# Substitutions at a nanobody interface with an McjB-family protein

The starting design was a nanobody (VHH) modelled against a *Brevibacterium* protein containing the C-terminal domain of the microcin J25-processing protein McjB.

Target sequence: MLIQLTVRVASIIQRRDSARLRELLTTIACRARPAAYEETNAIKEQVLTASPECRGNDACLTRSITIALLCRLRGRWPSWCVGVSLTPPFTAHAWVEAEDRVVEDILLVGDYRTFYKVEAGRSSRSAARP

Starting nanobody: EVQLVESGGGLVQPGGSLRLSCAASGRTVSILYMAWFRQAPGQEREFVAGIPIYGPSALYADSVRGRFTNSRDNSKNTLYLQMNSLRAEDTAVYYCAAILYLDAPVFLGAEAYDYWGQGTLVTVSS

Here is the predicted structure of the unmutated complex.
Amino acid sequence: MLIQLTVRVASIIQRRDSARLRELLTTIACRARPAAYEETNAIKEQVLTASPECRGNDACLTRSITIALLCRLRGRWPSWCVGVSLTPPFTAHAWVEAEDRVVEDILLVGDYRTFYKVEAGRSSRSAARP
Amino acid sequence: EVQLVESGGGLVQPGGSLRLSCAASGRTVSILYMAWFRQAPGQEREFVAGIPIYGPSALYADSVRGRFTNSRDNSKNTLYLQMNSLRAEDTAVYYCAAILYLDAPVFLGAEAYDYWGQGTLVTVSS
């Protein structure tokens, strides 16, 4: 099914080094508009339902890329974020945000320091007005 | 590919100070995290201090907290370790290491690091 295929693609592309992954996702996002929170959250729930491998704490990279790619297939892109936990064990974490809100993820209740974000390349019309 | 070169090691008396440097070259734009590890003879490499490329916060092993300060000069792609109040147990070869891949398991584990320097010897001797 589409979600399962998208999970496979995400699991392959996540193995790039950080700058190559950032460049790839930036390219994918460049012609997309920002995703809405409700749509992104619904896609997250669909991913968690359809894919057990996306449910674990150690699946954050595959899960967040899958959600973003599924949004992209609908012409949208959430903010794809990378950070580091501030509590032991110190691990990298990836997640998505939409409308400046973290799309619900249990692991983001704690303290994370953002490294970078990959945003939609096209702005919303209302957000772009001076 | 990233190359890491440590410098600044040497002989120092207990209570003294040293400043280590690690210069990064090559594909440095992919570096996510840099850290210092050390290895005493007959022991495994242990985490000393680390710093994410995009943040001011440094992480420290409990054994060095309050004595060592980790910092980074992003304009020079250089990681520094200021070591104060040195003790005999700080004697080791100090290694600089870098993580370039987001799927690395734990920043404190040596196996998470993709690239390593050759090391610089620090000897603390009375």

Residues are numbered sequentially along each chain, without an antibody numbering scheme. In CDR1, R27 and S30 engaged target D17, while L32 joined P52 and Y54 of CDR2 around target F115. In CDR3, Y101 lay along target R15, R16 and D17, and F107 met the target loop around F90.

All structures were predicted, and each effect came from comparing computed interfaces, not from measurement. Every design was built from the best one so far, called the reference.

## Y54V and Y101D

The first design replaced Y54, which rested on target F115, and Y101, which covered target R15 to D17. Predicted affinity decreased sharply. No reliable pose emerged, possibly because two broad aromatic surfaces had been removed.

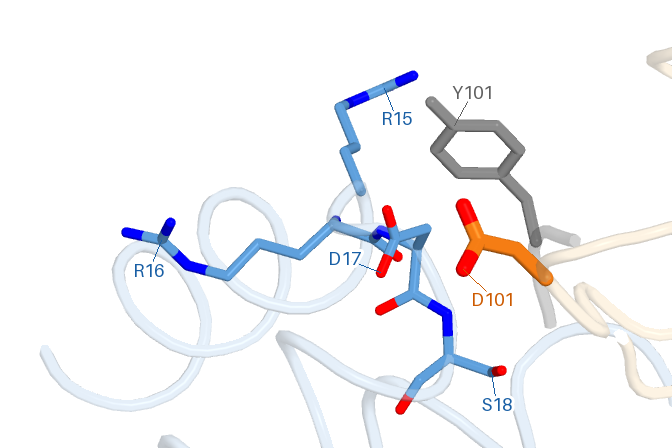
Y101D overlaid on the reference pose, with the old side chain gray, the new one orange and target R15 to S18 blue. The close-ups each come from a single predicted structure, whose polar contacts are dashed; only those that persist from model to model count as bonds in the text.

## P52N, L59V and Y101N

Here Y101 changed alongside P52 and L59, which touched target F115 and F90, respectively. The combination was predicted to destabilize the complex. The nanobody's placement was uncertain, but all three substitutions plausibly reduced nonpolar packing.

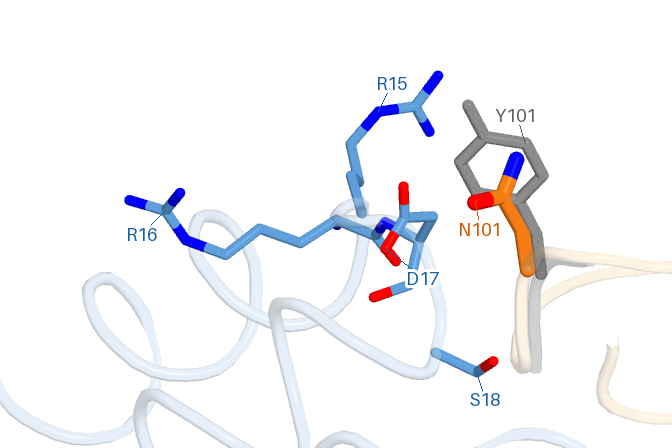
Y101N beside target R15, R16, D17 and S18.

## Y101S and D103G

Serine replaced Y101, and glycine replaced D103, which only grazed target R15 and L61. A large decrease in predicted affinity followed, with no dependable pose. Either the missing ring or a more flexible CDR3 could have been responsible.

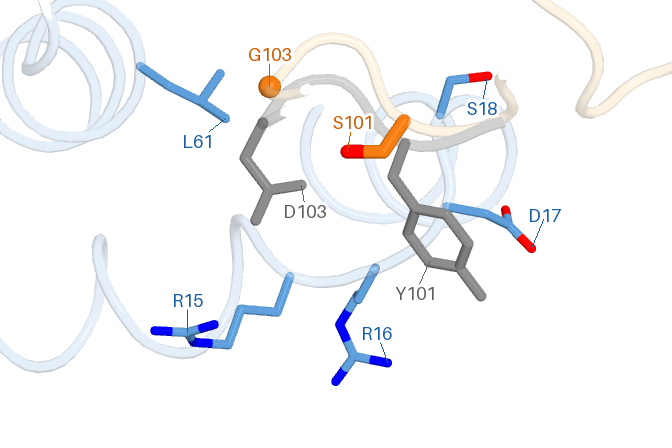
Y101S and D103G overlaid on the reference pose, near target R15 to S18 and L61.

## Y54Q and L100R

These substitutions removed the ring of Y54 from target F115 and put a charge at L100, whose backbone hydrogen-bonded to that of target S18. They were predicted to destabilize the complex strongly. New contacts could not be assigned, although arginine may have been too bulky beside the paired backbones.

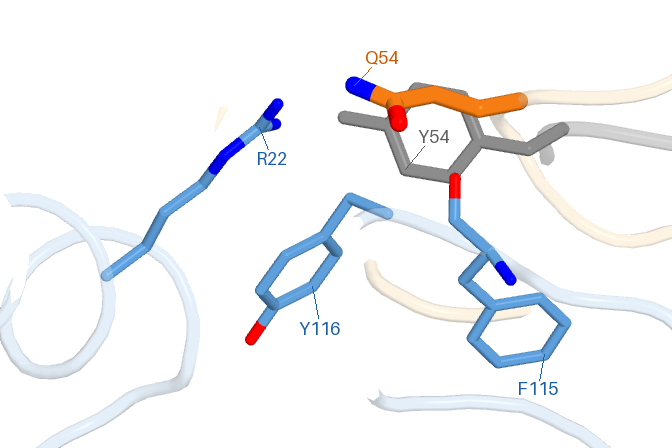
Y54Q with target R22, F115 and Y116.

## R27K and L59M

Conservative substitutions were made at R27, which formed a salt bridge with target D17, and L59, which touched target F90. Predicted affinity fell steeply, leaving no trustworthy pose. Preserving charge and hydrophobicity was apparently insufficient, which suggested that side-chain shape mattered.

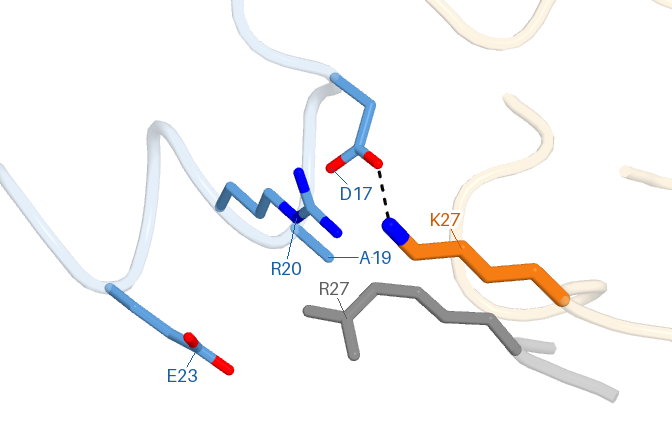
R27K near target D17, A19, R20 and E23.

## S30Y and S57K

S30 hydrogen-bonded to target D17, whereas S57 had no consistent partner. Replacing them with tyrosine and lysine was predicted to destabilize the complex greatly. The pose was unresolved, but a large ring may not have fitted where the small serine sat.

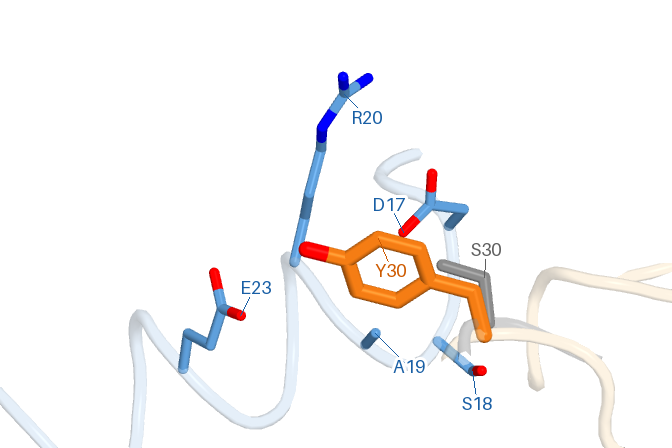
S30Y overlaid on the reference pose, beside target D17 to R20 and E23.

## I31L and S57D

Leucine and aspartate replaced I31 and S57, neither of which steadily touched the target. Predicted affinity decreased markedly, and the nanobody could not be placed reliably. The contacts did not explain this result.

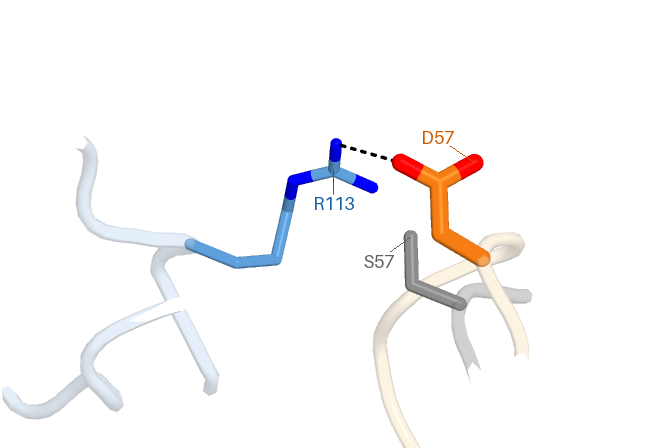
S57D with target R113.

## L32M and S57G

L32, lying against target S18 and F115, became methionine, while S57 lost its side chain. The prediction was a much less stable complex of uncertain geometry. Added flexibility at either position was a possible cause.

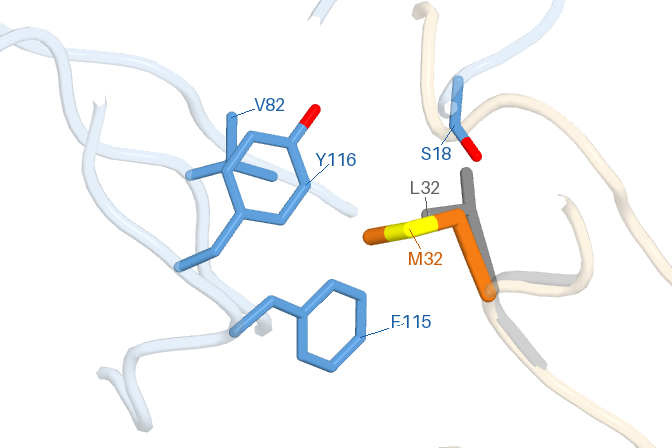
L32M overlaid on the reference pose, among target S18, V82, F115 and Y116.

## L32T and G55Y

The same leucine became threonine, and G55, which had no regular contact, became tyrosine. Predicted affinity dropped substantially, with no convincing pose. Threonine may have covered target F115 poorly, or tyrosine may have crowded CDR2.

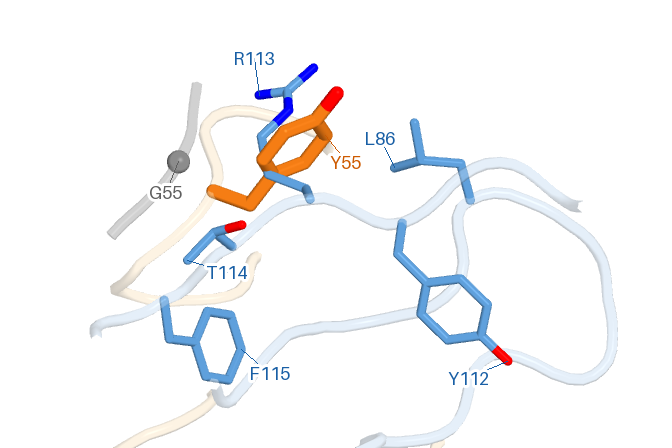
G55Y overlaid on the reference pose, near target L86 and Y112 to F115.

## G55A and L100Y

This design added a methyl group at G55 and an aromatic ring at L100, the backbone partner of target S18. It was predicted to destabilize the complex severely. Crowding at position 100 was conceivable, but no reliable pose was available to support the idea.

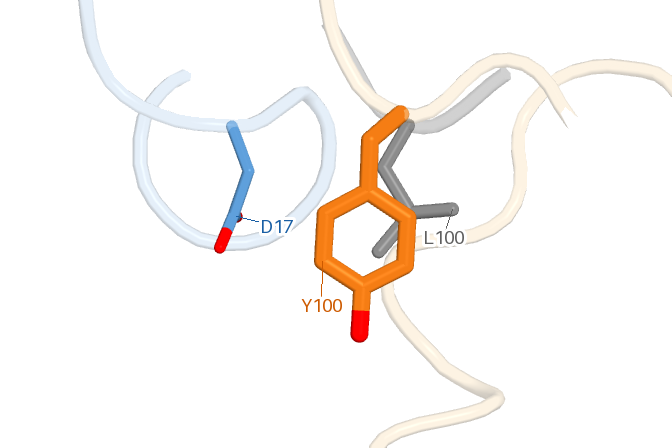
L100Y beside target D17.

## V29W and L59I

Tryptophan replaced V29, which brushed target A19, and isoleucine replaced L59 against target F90. Predicted affinity decreased. With the pose in doubt, added bulk could not be separated from altered branching as the cause.

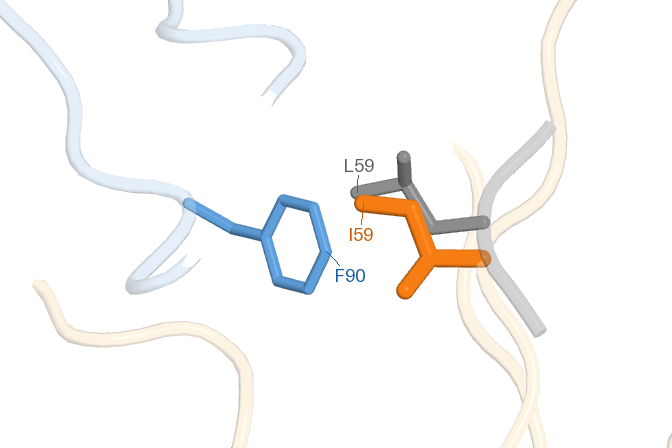
L59I beside target F90.

## P52S and V106I

With the starting design still the reference, serine replaced P52 on target F115, and isoleucine replaced V106, which skimmed target P89, F90 and T91. The pair was predicted to stabilize the complex and was carried forward.

S52 kept the contact with target F115, and I106 settled against target P89. Nanobody Y33, F47 and Y54 gained contacts with target F115, F90 and Y116, respectively, although F107 lost target T91. Removing proline may have relaxed CDR2, while isoleucine offered more nonpolar reach.

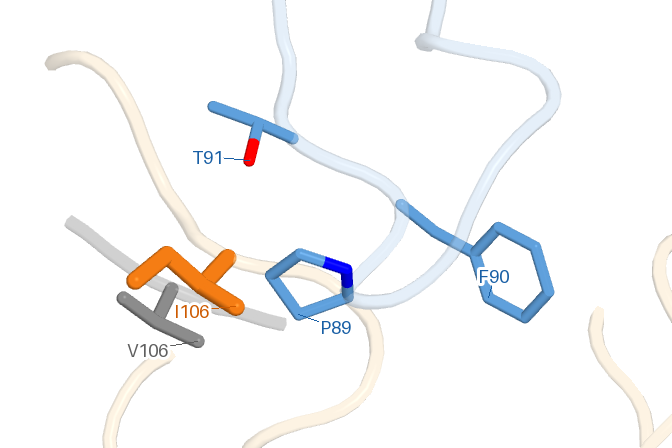
V106I with target P89, F90 and T91.

## Y101Q and F107V

In the new reference, Y101 lay on target R16 and D17, and F107 nestled among target V84, F90, A92 and F115. Exchanging them for glutamine and valine greatly decreased predicted affinity. No dependable pose remained, perhaps because valine could not span that hydrophobic patch, although losing the tyrosine may also have mattered.

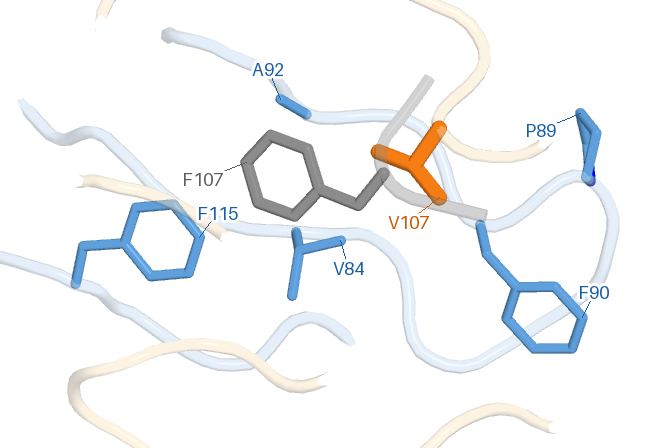
F107V among target V84, P89, F90, A92 and F115.

## G55S and L100V

G55, still without a steady partner, became serine, and L100, paired with the backbone of target S18, became valine. Predicted affinity increased, making this design the reference.

S55 hydrogen-bonded to target R113, while V100 kept the backbone pairing and rested against target D17. Compact side chains seemed to add contacts without crowding, outweighing losses that included the hydrogen bond from nanobody S30 to target D17.

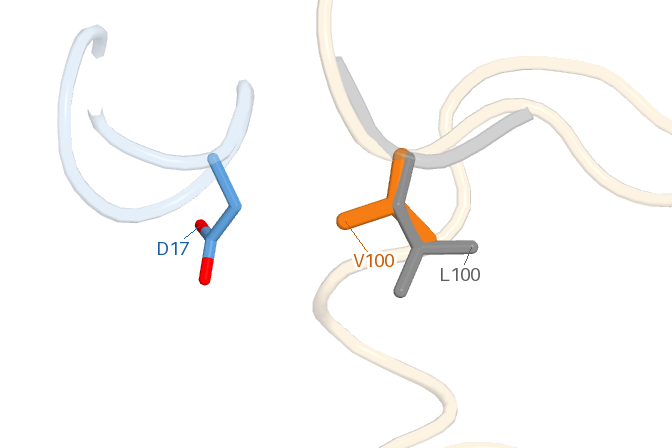
L100V beside target D17.

## Y33F and L108N

Y33, on target F115, lost its hydroxyl. Asparagine replaced L108, which touched target P89 and F90 and shared a backbone hydrogen bond with the former. These substitutions were predicted to stabilize the complex, and both were retained.

F33 stayed on target F115. N108 preserved the packing but now hydrogen-bonded to the backbone of target F90, suggesting that an amide suited this loop edge. The backbone of nanobody S57 also gained a hydrogen bond to target R113, replacing that residue's earlier one.

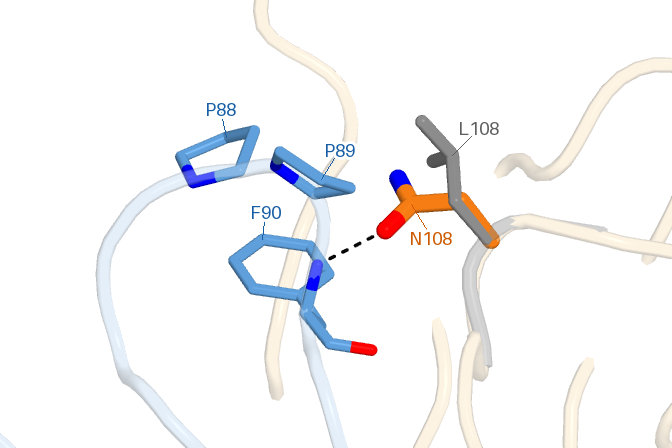
L108N with target P88, P89 and F90.

## S52H, L59F and P105T

Rings were introduced at S52, on target F115, and L59, on target V84 and F90. Threonine replaced P105, whose backbone bonded to that of target A92. Predicted affinity decreased steeply.

H52 reached target V84 and F59 reached target L86, but T105 lost the backbone bond. The hydrogen bonds from nanobody S57 and N108 also disappeared, so the extra bulk may have displaced the loops.

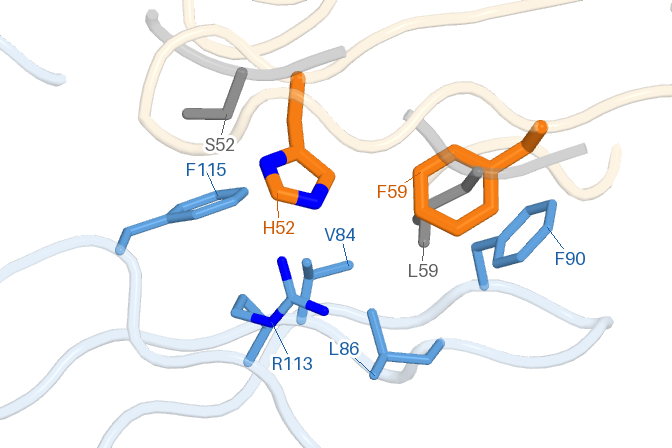
L59F and S52H among target V84, L86, F90, R113 and F115.

## V29D, L32F and P105V

Aspartate replaced V29 near target A19, phenylalanine replaced L32 on target F115, and valine replaced P105 opposite target A92. The complex was predicted to be stabilized, and this design became the reference.

D29 formed a salt bridge with target R20, plausibly offsetting that arginine's repulsion of nanobody R27. F32 spread across target S18, V82, F115 and Y116, while V105 kept the backbone bond to target A92 and added packing there. Any of the three could have contributed.

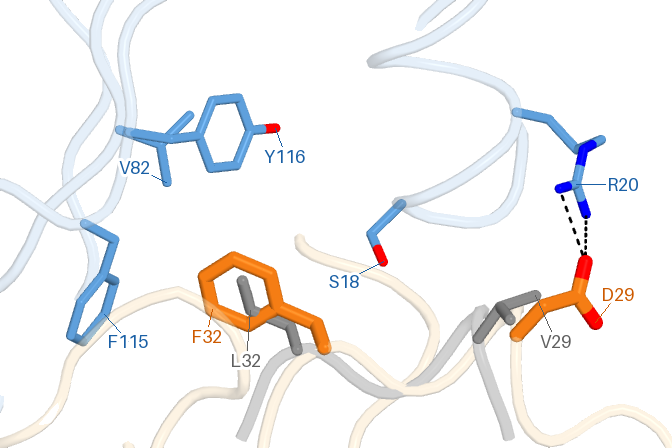
L32F and V29D with target S18, R20, V82, F115 and Y116.

## F32W, V100D and I106N

Tryptophan replaced F32 in its largely hydrophobic site, aspartate replaced V100 against target D17, and asparagine replaced I106, now only loosely touching target P89 to T91. Together they were predicted to destabilize the complex strongly.

W32 lost target V82 and Y116, D100 kept only its backbone pairing, and N106 remained peripheral. An oversized ring and repulsion from target D17 were both plausible causes.

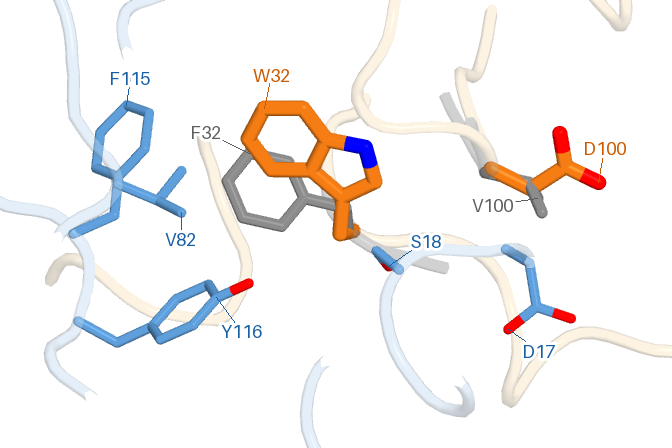
F32W and V100D with target D17, S18, V82, F115 and Y116.

## The resulting nanobody and the target's preferences

The best design combined V29D, L32F, Y33F, P52S, G55S, L100V, P105V, V106I and L108N. Its interface was confidently modelled, and its predicted affinity was far above that of the starting design.

Final nanobody: EVQLVESGGGLVQPGGSLRLSCAASGRTDSIFFMAWFRQAPGQEREFVAGISIYSPSALYADSVRGRFTNSRDNSKNTLYLQMNSLRAEDTAVYYCAAIVYLDAVIFNGAEAYDYWGQGTLVTVSS

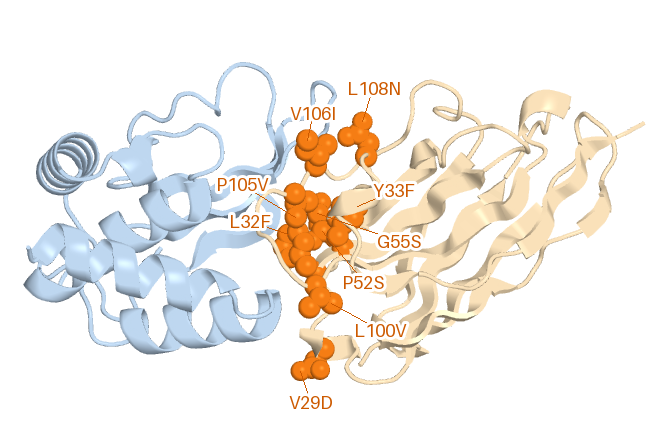
The final complex, with the target pale blue, the nanobody pale orange and the substituted side chains as orange spheres.

The predictions favored aromatic coverage of the target's hydrophobic surface, with nanobody F32, Y54 and F107 around target F115, and F47, L59 and F107 against target F90. At the charged patch, they favored nanobody R27 opposite target D17, D29 opposite target R20, and Y101 along target R16 and D17.

Backbone hydrogen bonds linked nanobody V100, V105 and F107 to target S18, A92 and F90, respectively, supported by the polar N108. Small serines suited nanobody positions 30, 52, 55 and 57.

The predictions disfavored designs that removed the rings at nanobody positions 54, 101 or 107, placed charge or a ring at 100, enlarged 32 to tryptophan, or replaced S57 or L59. Because substitutions always came in groups, each single-position preference remains an inference.